Mutating an antibody against a Niallia ASCH domain protein

The target was an ASCH domain-containing protein from Niallia. The site was a largely helical surface, rich in acidic and aromatic side chains, beside a short strand and loop.

Target sequence: MMHYEMKLYDEYFELVRKKIKKYEIRLNDEKRKVIEKGDTINFSNYSFPNKYITVVVKEKQYFHSFEDILNYTPLNSIGFLGESIESALDKIYKIYNENEERKLGVILLKIEPILIKNTEYNKNTITI

Starting antibody Fv: VH: QVQLQQSGPELVKPGASVKISCKASGYTFTGSQMSWVKQRPGEGPEWIGRIIPQNGNTSSTGKFKDKATLTADKSSNTAYIHLSSLTSEDSAVYFCARNGFGYAFDYWGQGTTLTVSS VL: DIQMTQSPASLSASVGEAVTITCRLSENIGKRTAWYQQKQGKSPQLLVYRASNLFEGVPSRFSGSGSGTQFSLKINSLQPEDFGTYYCQHTYSQPWTFGGGTKLEIK

Modelled complex:
């Protein structure tokens, strides 16, 4: 079991916290190639550095392209609420290079929160 | 190298059913969609539908909704099209094709000729 | 369904000439087109995807262009092996339809 550190913009971070975003997508680069079922990812928030969500990887699936993922998985569950596939692809390609996509392929990670650090006066204890 | 090997030609009577196979090799079968295409003699290709092998989800044109059933077997890397209640209008070459970038059909099977005798 | 009109339906040209095949769509599809070559009795083969990207192994004399509602396939310096039938296809929305085809014959 391995532990990884990643970051999310606040919009997507909140969707993971609310269990709306159930999947993470990434290039199948050297760092992501080694991620396996049962590994954990600690997501930090770009806008609120003291907020963390630890997730467990429930599944890992390889696809030839991000388009294949977007046709496989509901867009809302990836974090593209009310968007078309074209709009989602436009956002993806602002982050990821198409040449690297062709070379490496992409992965779909099914994620489930196991620990949420909440900074809202810490009235909520850390969930298991 | 990517290869899509289809089953051999079929000669059948009206009202029968057939199942055409498409065995994939040279790539991760569950990483791409697979389309099926009909082409009658002297006509252009006609898209029937596609399957996502990873979960078995399909979509097809309304014209083929009650005619064609698409399935995939992940353990054998094989996609199938089942054609039912055959008529002479179903006589055609049937192709499987992998959906690549932009959903373009980058690799095609050799085609399976179906002849429905009148 | 998106309608596709491919032109010309047939074309005769000499080796070394340049030819252009055009595909017109009933609505704006961005760059969601592909071009295929089909030889008699064979499967279609991909030439161009996303309007202008040449598929691996396709000779550089082939090029695609266009966006929106009009797309073209150009063959510079036509070769004997280029005769056959050419099809455009859109992949913008299902159904993913093909054009009517262009039969290219060598004079």
């Amino acid at each position: 079991m391995m532990h990884y550190e990643m970051k999310l913009y606040d919009e997507y971070f909140e969707l993971v916290r609310k269990k709306i975003k159930k999947y993470e997508i990434r290039l199948n680069d050297e760092k992501r190639k080694v991620i396996e079922k049962g590994d954990t990812i600690n997501f930090s928030n770009y806008s609120f550095p003291n907020k963390y969500i630890t997730v467990v990887v429930k599944e890992k699936q390889y696809f030839h392209s991000f388009e294949d993922i977007l046709n496989y998985t509901p867009l809302n569950s990836i974090g593209f609420l009310g968007e078309s596939i074209e709009s989602a692809l436009d956002k993806i390609y602002k982050i990821y290079n198409e040449n690297e996509e062709r070379k490496l392929g992409v992965i779909l990670l099914k994620i489930e929160p196991i620990l949420i650090k909440n900074t809202e006066y810490n009235k909520n204890t850390i969930t298991i | 190298q990517v290869q899509l090997q289809q089953s051999g030609p079929e000669l059948v009577k009206p009202g029968a059913s057939v199942k055409i196979s498409c065995k994939a090799s040279g790539y991760t079968f569950t990483g791409s969609q697979m389309s099926w295409v009909k082409q009658r003699p002297g006509e252009g290709p006609e898209w029937i539908g596609r399957i996502i092998p990873q979960n078995g989800n399909t979509s097809s044109t309304g014209k083929f909704k009650d005619k064609a059933t698409l399935t995939a077997d992940k353990s054998s890397n094989t996609a199938y099209i089942h054609l039912s209640s055959l008529t002479s209008e179903d006589s055609a070459v049937y192709f499987c094709a992998r959906n690549g970038f932009g959903y373009a059909f980058d690799y095609w099977g050799q085609g399976t000729t179906l002849t429905v005798s009148s | 369904d998106i309608q596709m009109t491919q032109s010309p339906a047939s074309l005769s040209a000499s080796v070394g000439e340049a030819v252009t095949i055009t595909c017109r769509l009933s609505e704006n599809i961005g760059k969601r087109t592909a071009w295929y070559q089909q030889k008699q009795g064979k499967s279609p083969q991909l030439l161009v995807y996303r309007a202008s990207n040449l598929f691996e192994g396709v000779p550089s004399r082939f090029s695609g262009s266009g966006s929106g509602t009009q797309f073209s396939l150009k063959i510079n310096s036509l070769q004997p092996e280029d005769f056959g039938t050419y099809y455009c296809q859109h992949t913008y929305s299902q159904p993913w339809t093909f054009g009517g085809g262009t039969k290219l014959e060598i004079k």

Residues are numbered sequentially along each chain, without an antibody numbering scheme. All structures and outcomes here came from a computational model and remain unverified predictions. Each design was compared with the parent sequence, meaning the best found up to that point.

Relative to the parent sequence, VH Phe101Tyr in CDR-H3 made the antibody a much poorer predicted binder. The phenylalanine had rested against target His64, Ser65, Glu101 and Arg102. Tyrosine adds only a hydroxyl, yet the model could no longer place the antibody reliably.

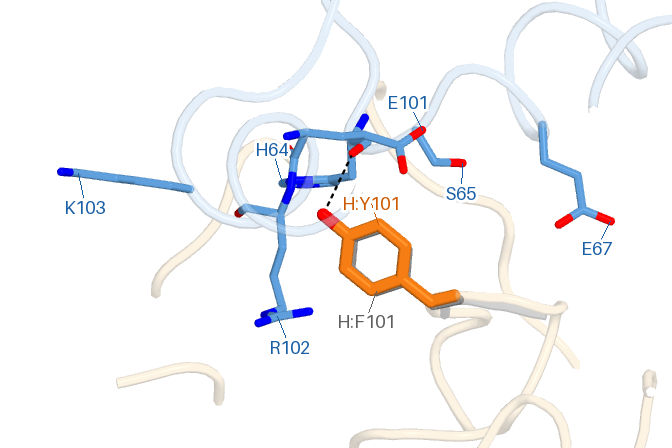
VH Phe101Tyr near target His64, Ser65, Glu101 and Arg102, with the old side chain gray, the new one orange and target residues blue. Only one of the repeated predictions is pictured each time, with dashes for its possible hydrogen bonds; some don't hold up in repeat predictions, and the text doesn't count them.

In the VH Gln54Ala design, predicted recognition of the target improved. This CDR-H2 glutamine had lain against target Gln61 and Tyr72, whereas alanine met Phe63 and Tyr72. Although VH Ile52 lost contact with target Tyr72, a small nonpolar group seemed to suit the two aromatic rings. This became the parent sequence.

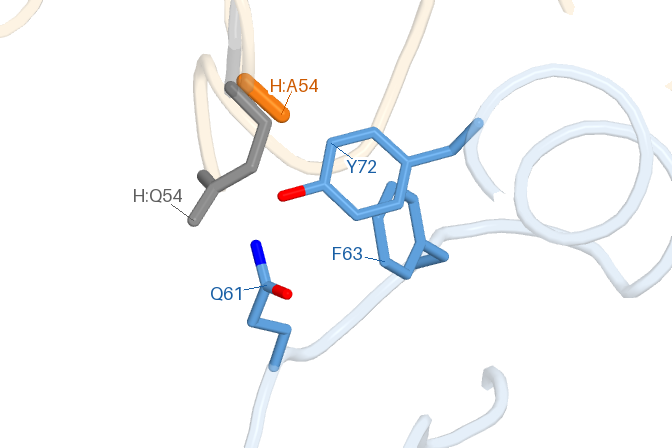
VH Gln54Ala with target Gln61, Phe63 and Tyr72.

On this new parent, VH Phe101Tyr was predicted to bind far less potently. Tyrosine kept the ring's contacts with target Ser65, Glu101 and Arg102 and hydrogen-bonded to the backbones of His64 and Arg102. Those bonds may not have repaid the cost of stripping water from the hydroxyl.

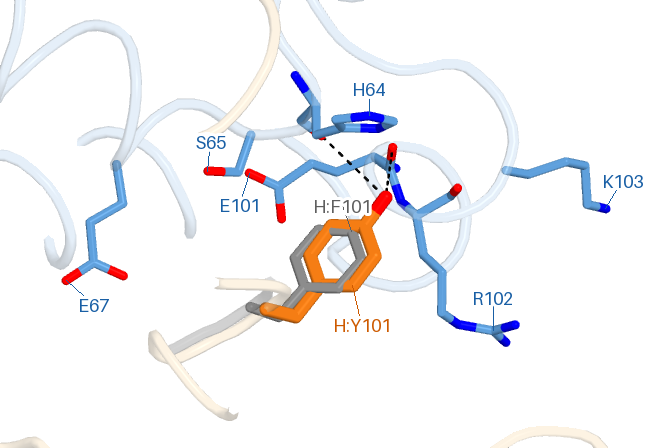
VH Phe101Tyr with target His64, Ser65, Glu101 and Arg102.

VH Ser32Gly in CDR-H1 gave a poorer predicted binder than the parent sequence. Both residues only grazed target His64 and Asp68, but VH Ala54 lost target Phe63, and VL Arg50 lost a hydrogen bond to target Tyr93. Glycine may have loosened the loop.

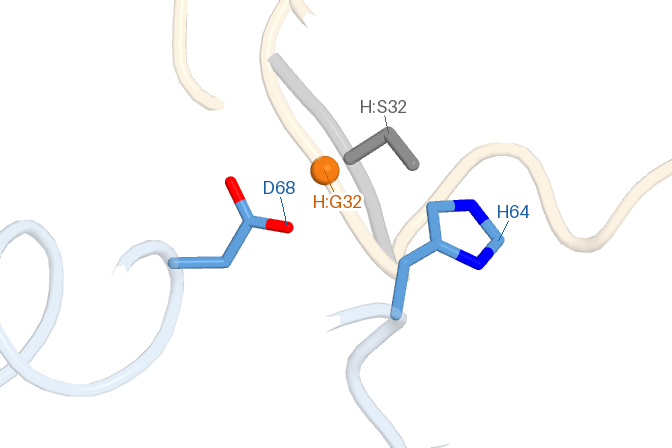
VH Ser32Gly with target His64 and Asp68.

With VH Gln33Glu and VH Tyr103Lys together, modelled recognition improved greatly. In CDR-H3, tyrosine had contacted target Glu67 and Asn71, hydrogen-bonding to the latter. Lysine stayed against Glu67 and formed a salt bridge with Asp68. In CDR-H1, glutamine had only brushed target Asp68 and Asn71, while glutamate hydrogen-bonded to Asn71, albeit near the like charge of Asp68. The lysine plausibly offset that repulsion, but neither mutation was tested alone. Both entered the parent sequence.

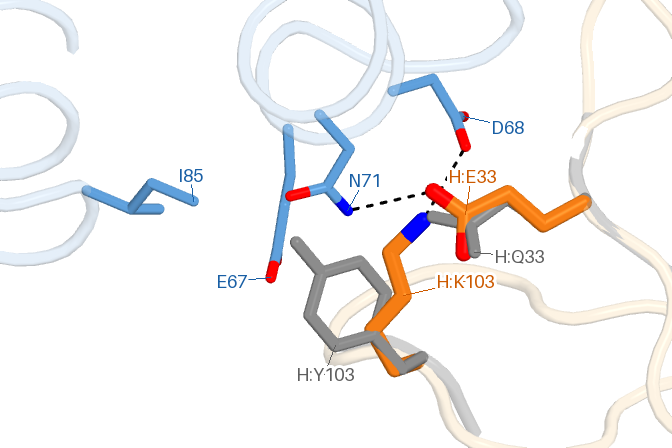
VH Gln33Glu and Tyr103Lys with target Glu67, Asp68 and Asn71.

Combining VH Glu33Leu with VH Phe101Pro sharply reduced predicted potency. Leucine touched target Asn71 but could not keep glutamate's hydrogen bond, and proline held none of the phenylalanine's contacts steadily. VH Tyr27 and Thr28 gained contacts with target His64, while VH Ile52 lost target Asn71 and VL Arg50 lost target Tyr93. Either mutation could have been responsible.

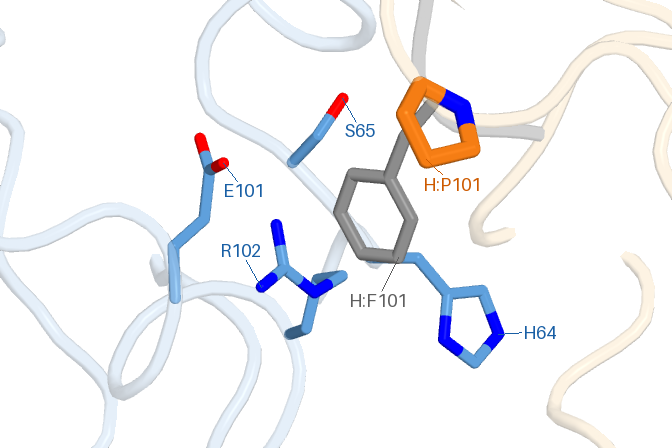
VH Phe101Pro with target His64, Ser65, Glu101 and Arg102.

VH Gly31Ser in CDR-H1 yielded a predicted binder roughly equivalent to the parent sequence. Serine preserved glycine's backbone-to-backbone hydrogen bond with target His64 and added contact with Tyr62, Phe63 and His64. The extra contact brought no clear benefit, and glycine stayed.

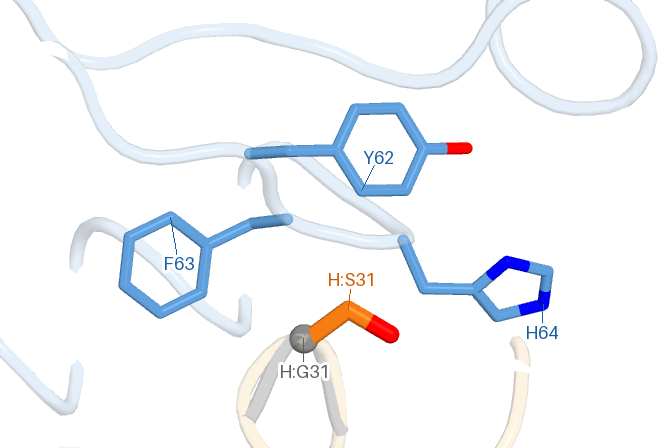
VH Gly31Ser with target Tyr62, Phe63 and His64.

In the design carrying VH Ala54His and VH Lys103Leu, computed recognition was far poorer. No dependable binding arrangement emerged. Histidine added bulk where alanine had met target Phe63 and Tyr72, and leucine removed the charge that had paired with Asp68, so both were plausible causes.

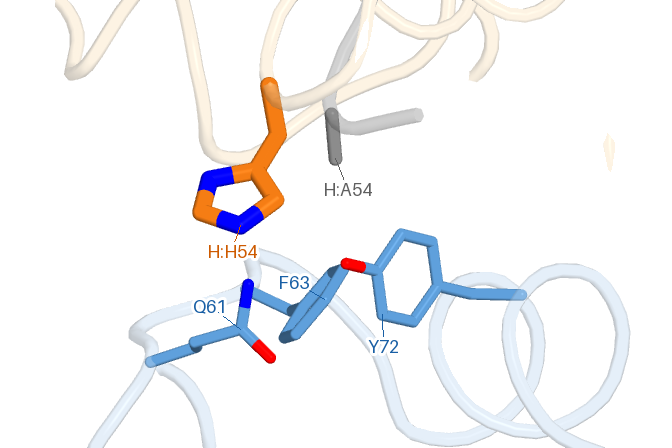
VH Ala54His with target Gln61, Phe63 and Tyr72.

VH Gly31Leu was predicted to render the antibody much less potent, and its position on the target became uncertain. Glycine had brought its backbone close enough to bond with that of target His64. That approach probably left room for serine but not for a bulky, branched side chain.

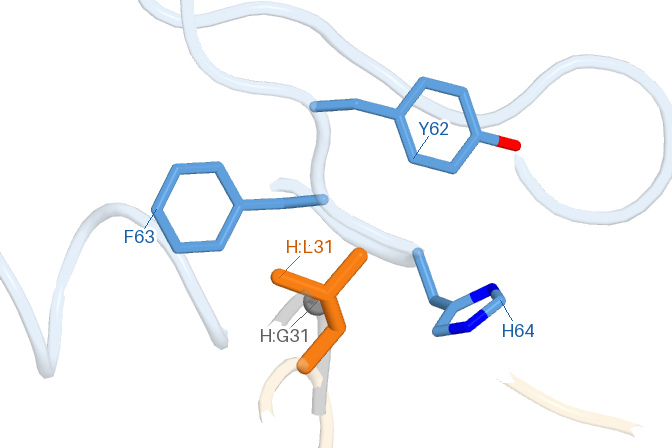
VH Gly31Leu with target Tyr62, Phe63 and His64.

VH Ala54His alone made a far poorer predicted binder than the parent sequence. Histidine touched and hydrogen-bonded to target Gln61 and Tyr72 but gave up alanine's contact with Phe63, and the bond from VL Arg50 to target Tyr93 disappeared. Like the original glutamine, it reached Gln61 instead of Phe63, suggesting that a close fit mattered more here than polar bonds.

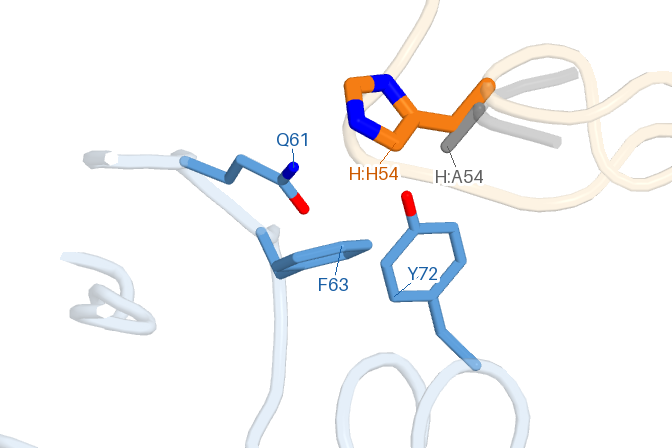
VH Ala54His with target Gln61, Phe63 and Tyr72.

In the VL Arg32Gln design, predicted recognition fell steeply. This CDR-L1 arginine had formed salt bridges with target Glu67 and Glu86, whereas the shorter, neutral glutamine scarcely reached Glu67. VL Arg50 picked up a salt bridge to target Glu67, but this apparently could not replace a charge spanning both acids.

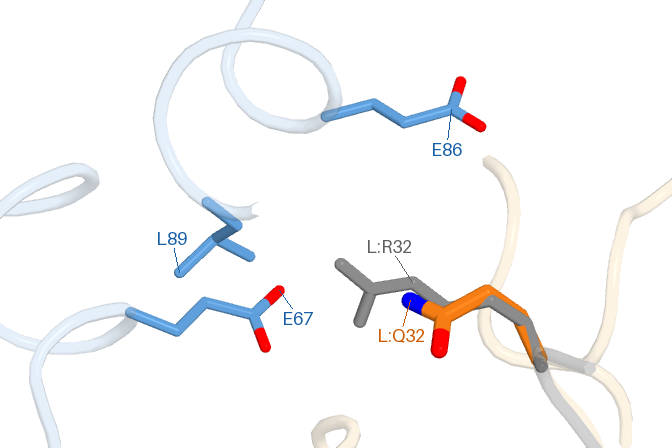
VL Arg32Gln with target Glu67, Glu86 and Leu89.

VH Thr30Phe with VH Lys103Gly left the antibody far less potent in the model, with no trustworthy placement. The CDR-H1 threonine had only skimmed target Tyr62 and Phe63, and lysine had met Glu67 and Asp68. Crowding by the new ring, loss of the salt bridge, or both could account for the result.

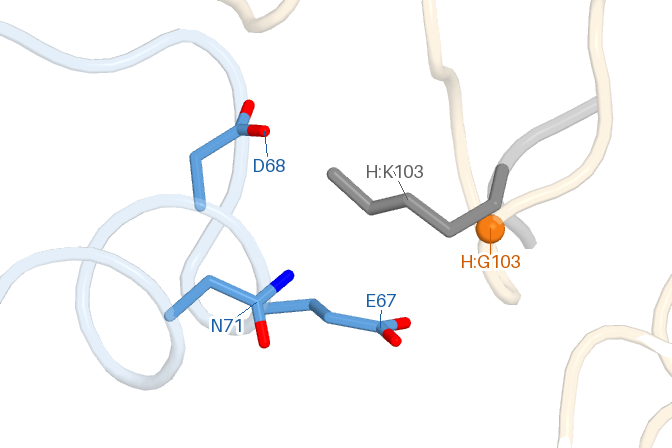
VH Lys103Gly with target Glu67, Asp68 and Asn71.

Relative to the parent sequence, VH Asn55Leu in CDR-H2 produced a much poorer predicted binder. Both side chains lay against target Tyr72, so the local contact did not explain the drop. VH Ala54 lost target Phe63 and VL Arg50 lost target Tyr93, hinting at a wider shift.

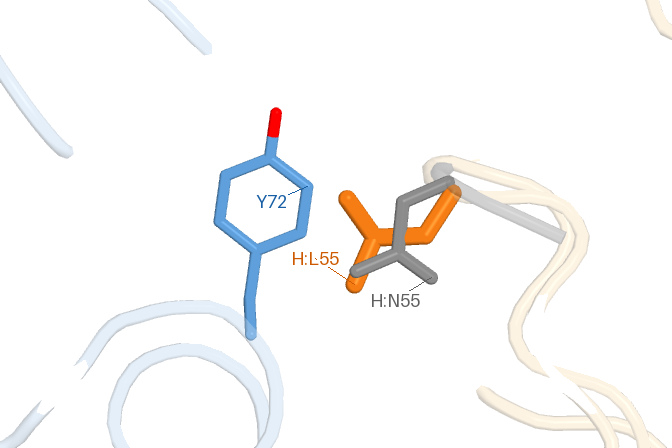
VH Asn55Leu with target Tyr72.

With VH Gly31Asn and VH Ile52His, modelled recognition was far poorer, and the complex could not be predicted with confidence. Glycine had bonded to the backbone of target His64, and the CDR-H2 isoleucine had rested on Asn71. Asparagine may have crowded the first contact or histidine disturbed the second.

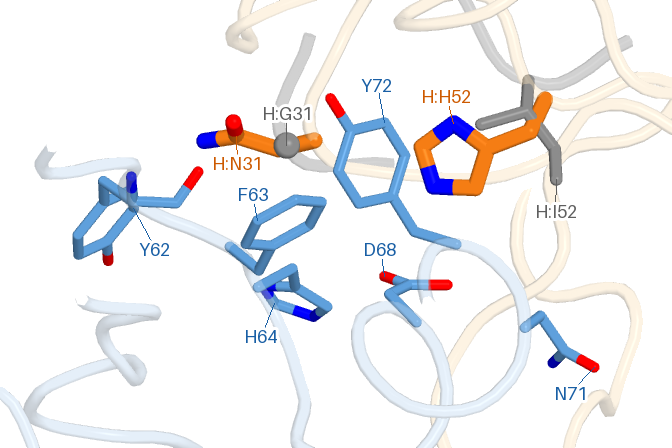
VH Gly31Asn and Ile52His with target Tyr62, Phe63, His64, Asn71 and Tyr72.

VH Phe101Arg was predicted to make binding much less potent. Arginine formed a salt bridge with target Glu101 but lay against the like-charged Arg102 and lost the ring's contacts with His64 and Ser65. VH Tyr27 and Thr28 gained contacts with target His64, while VL Arg50 lost target Tyr93. This patch of mixed charge seemed better served by a neutral, nonpolar ring.

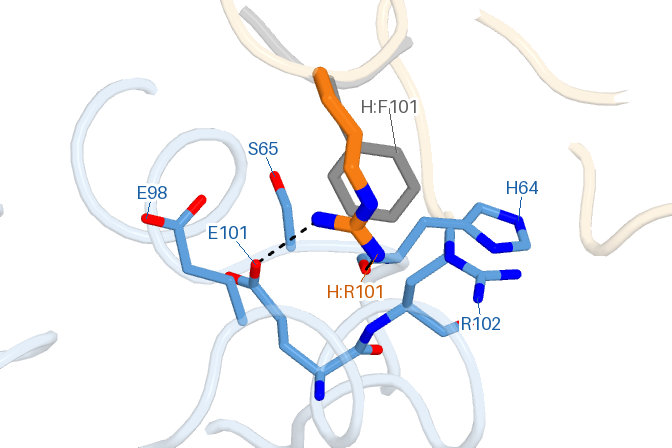
VH Phe101Arg with target His64, Ser65, Glu101 and Arg102.

The best design overall carried VH Gln33Glu, Gln54Ala and Tyr103Lys. It was predicted to bind far better than the starting antibody, with a confidently modelled interface.

Final sequence: VH: QVQLQQSGPELVKPGASVKISCKASGYTFTGSEMSWVKQRPGEGPEWIGRIIPANGNTSSTGKFKDKATLTADKSSNTAYIHLSSLTSEDSAVYFCARNGFGKAFDYWGQGTTLTVSS VL: DIQMTQSPASLSASVGEAVTITCRLSENIGKRTAWYQQKQGKSPQLLVYRASNLFEGVPSRFSGSGSGTQFSLKINSLQPEDFGTYYCQHTYSQPWTFGGGTKLEIK

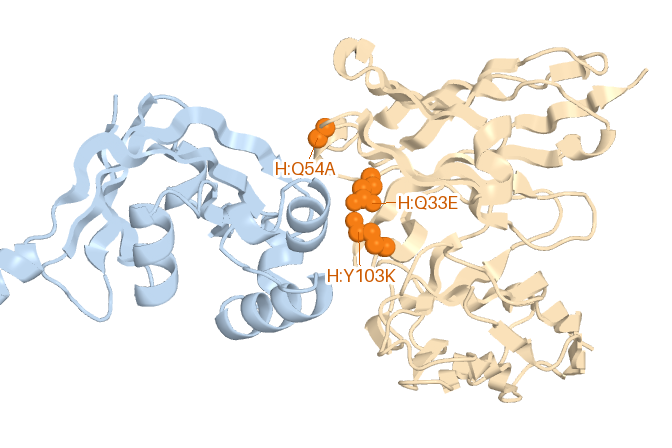
The final complex, with the target pale blue, the antibody pale orange and side chains that differ from the start as orange spheres.

The predictions favored positive charge facing the target's acids: VL Arg32 at Glu67 and Glu86, and VH Lys103 at Asp68, the latter introduced alongside VH Glu33, which bonded to Asn71. VL Arg50 reached target Glu98 and Tyr93, though it was never mutated. Elsewhere, shape appeared to matter most. The model preferred phenylalanine at VH 101 against target His64, Ser65, Glu101 and Arg102, alanine at VH 54 beside Phe63 and Tyr72, asparagine at VH 55 on Tyr72, and glycine or serine at VH 31 against the His64 backbone. It disfavored bulk at VH 31 and 54, glycine at VH 32, leucine at VH 55, a hydroxyl or positive charge at VH 101, and loss of the charge at VL 32, even when the replacement offered new hydrogen bonds or salt bridges.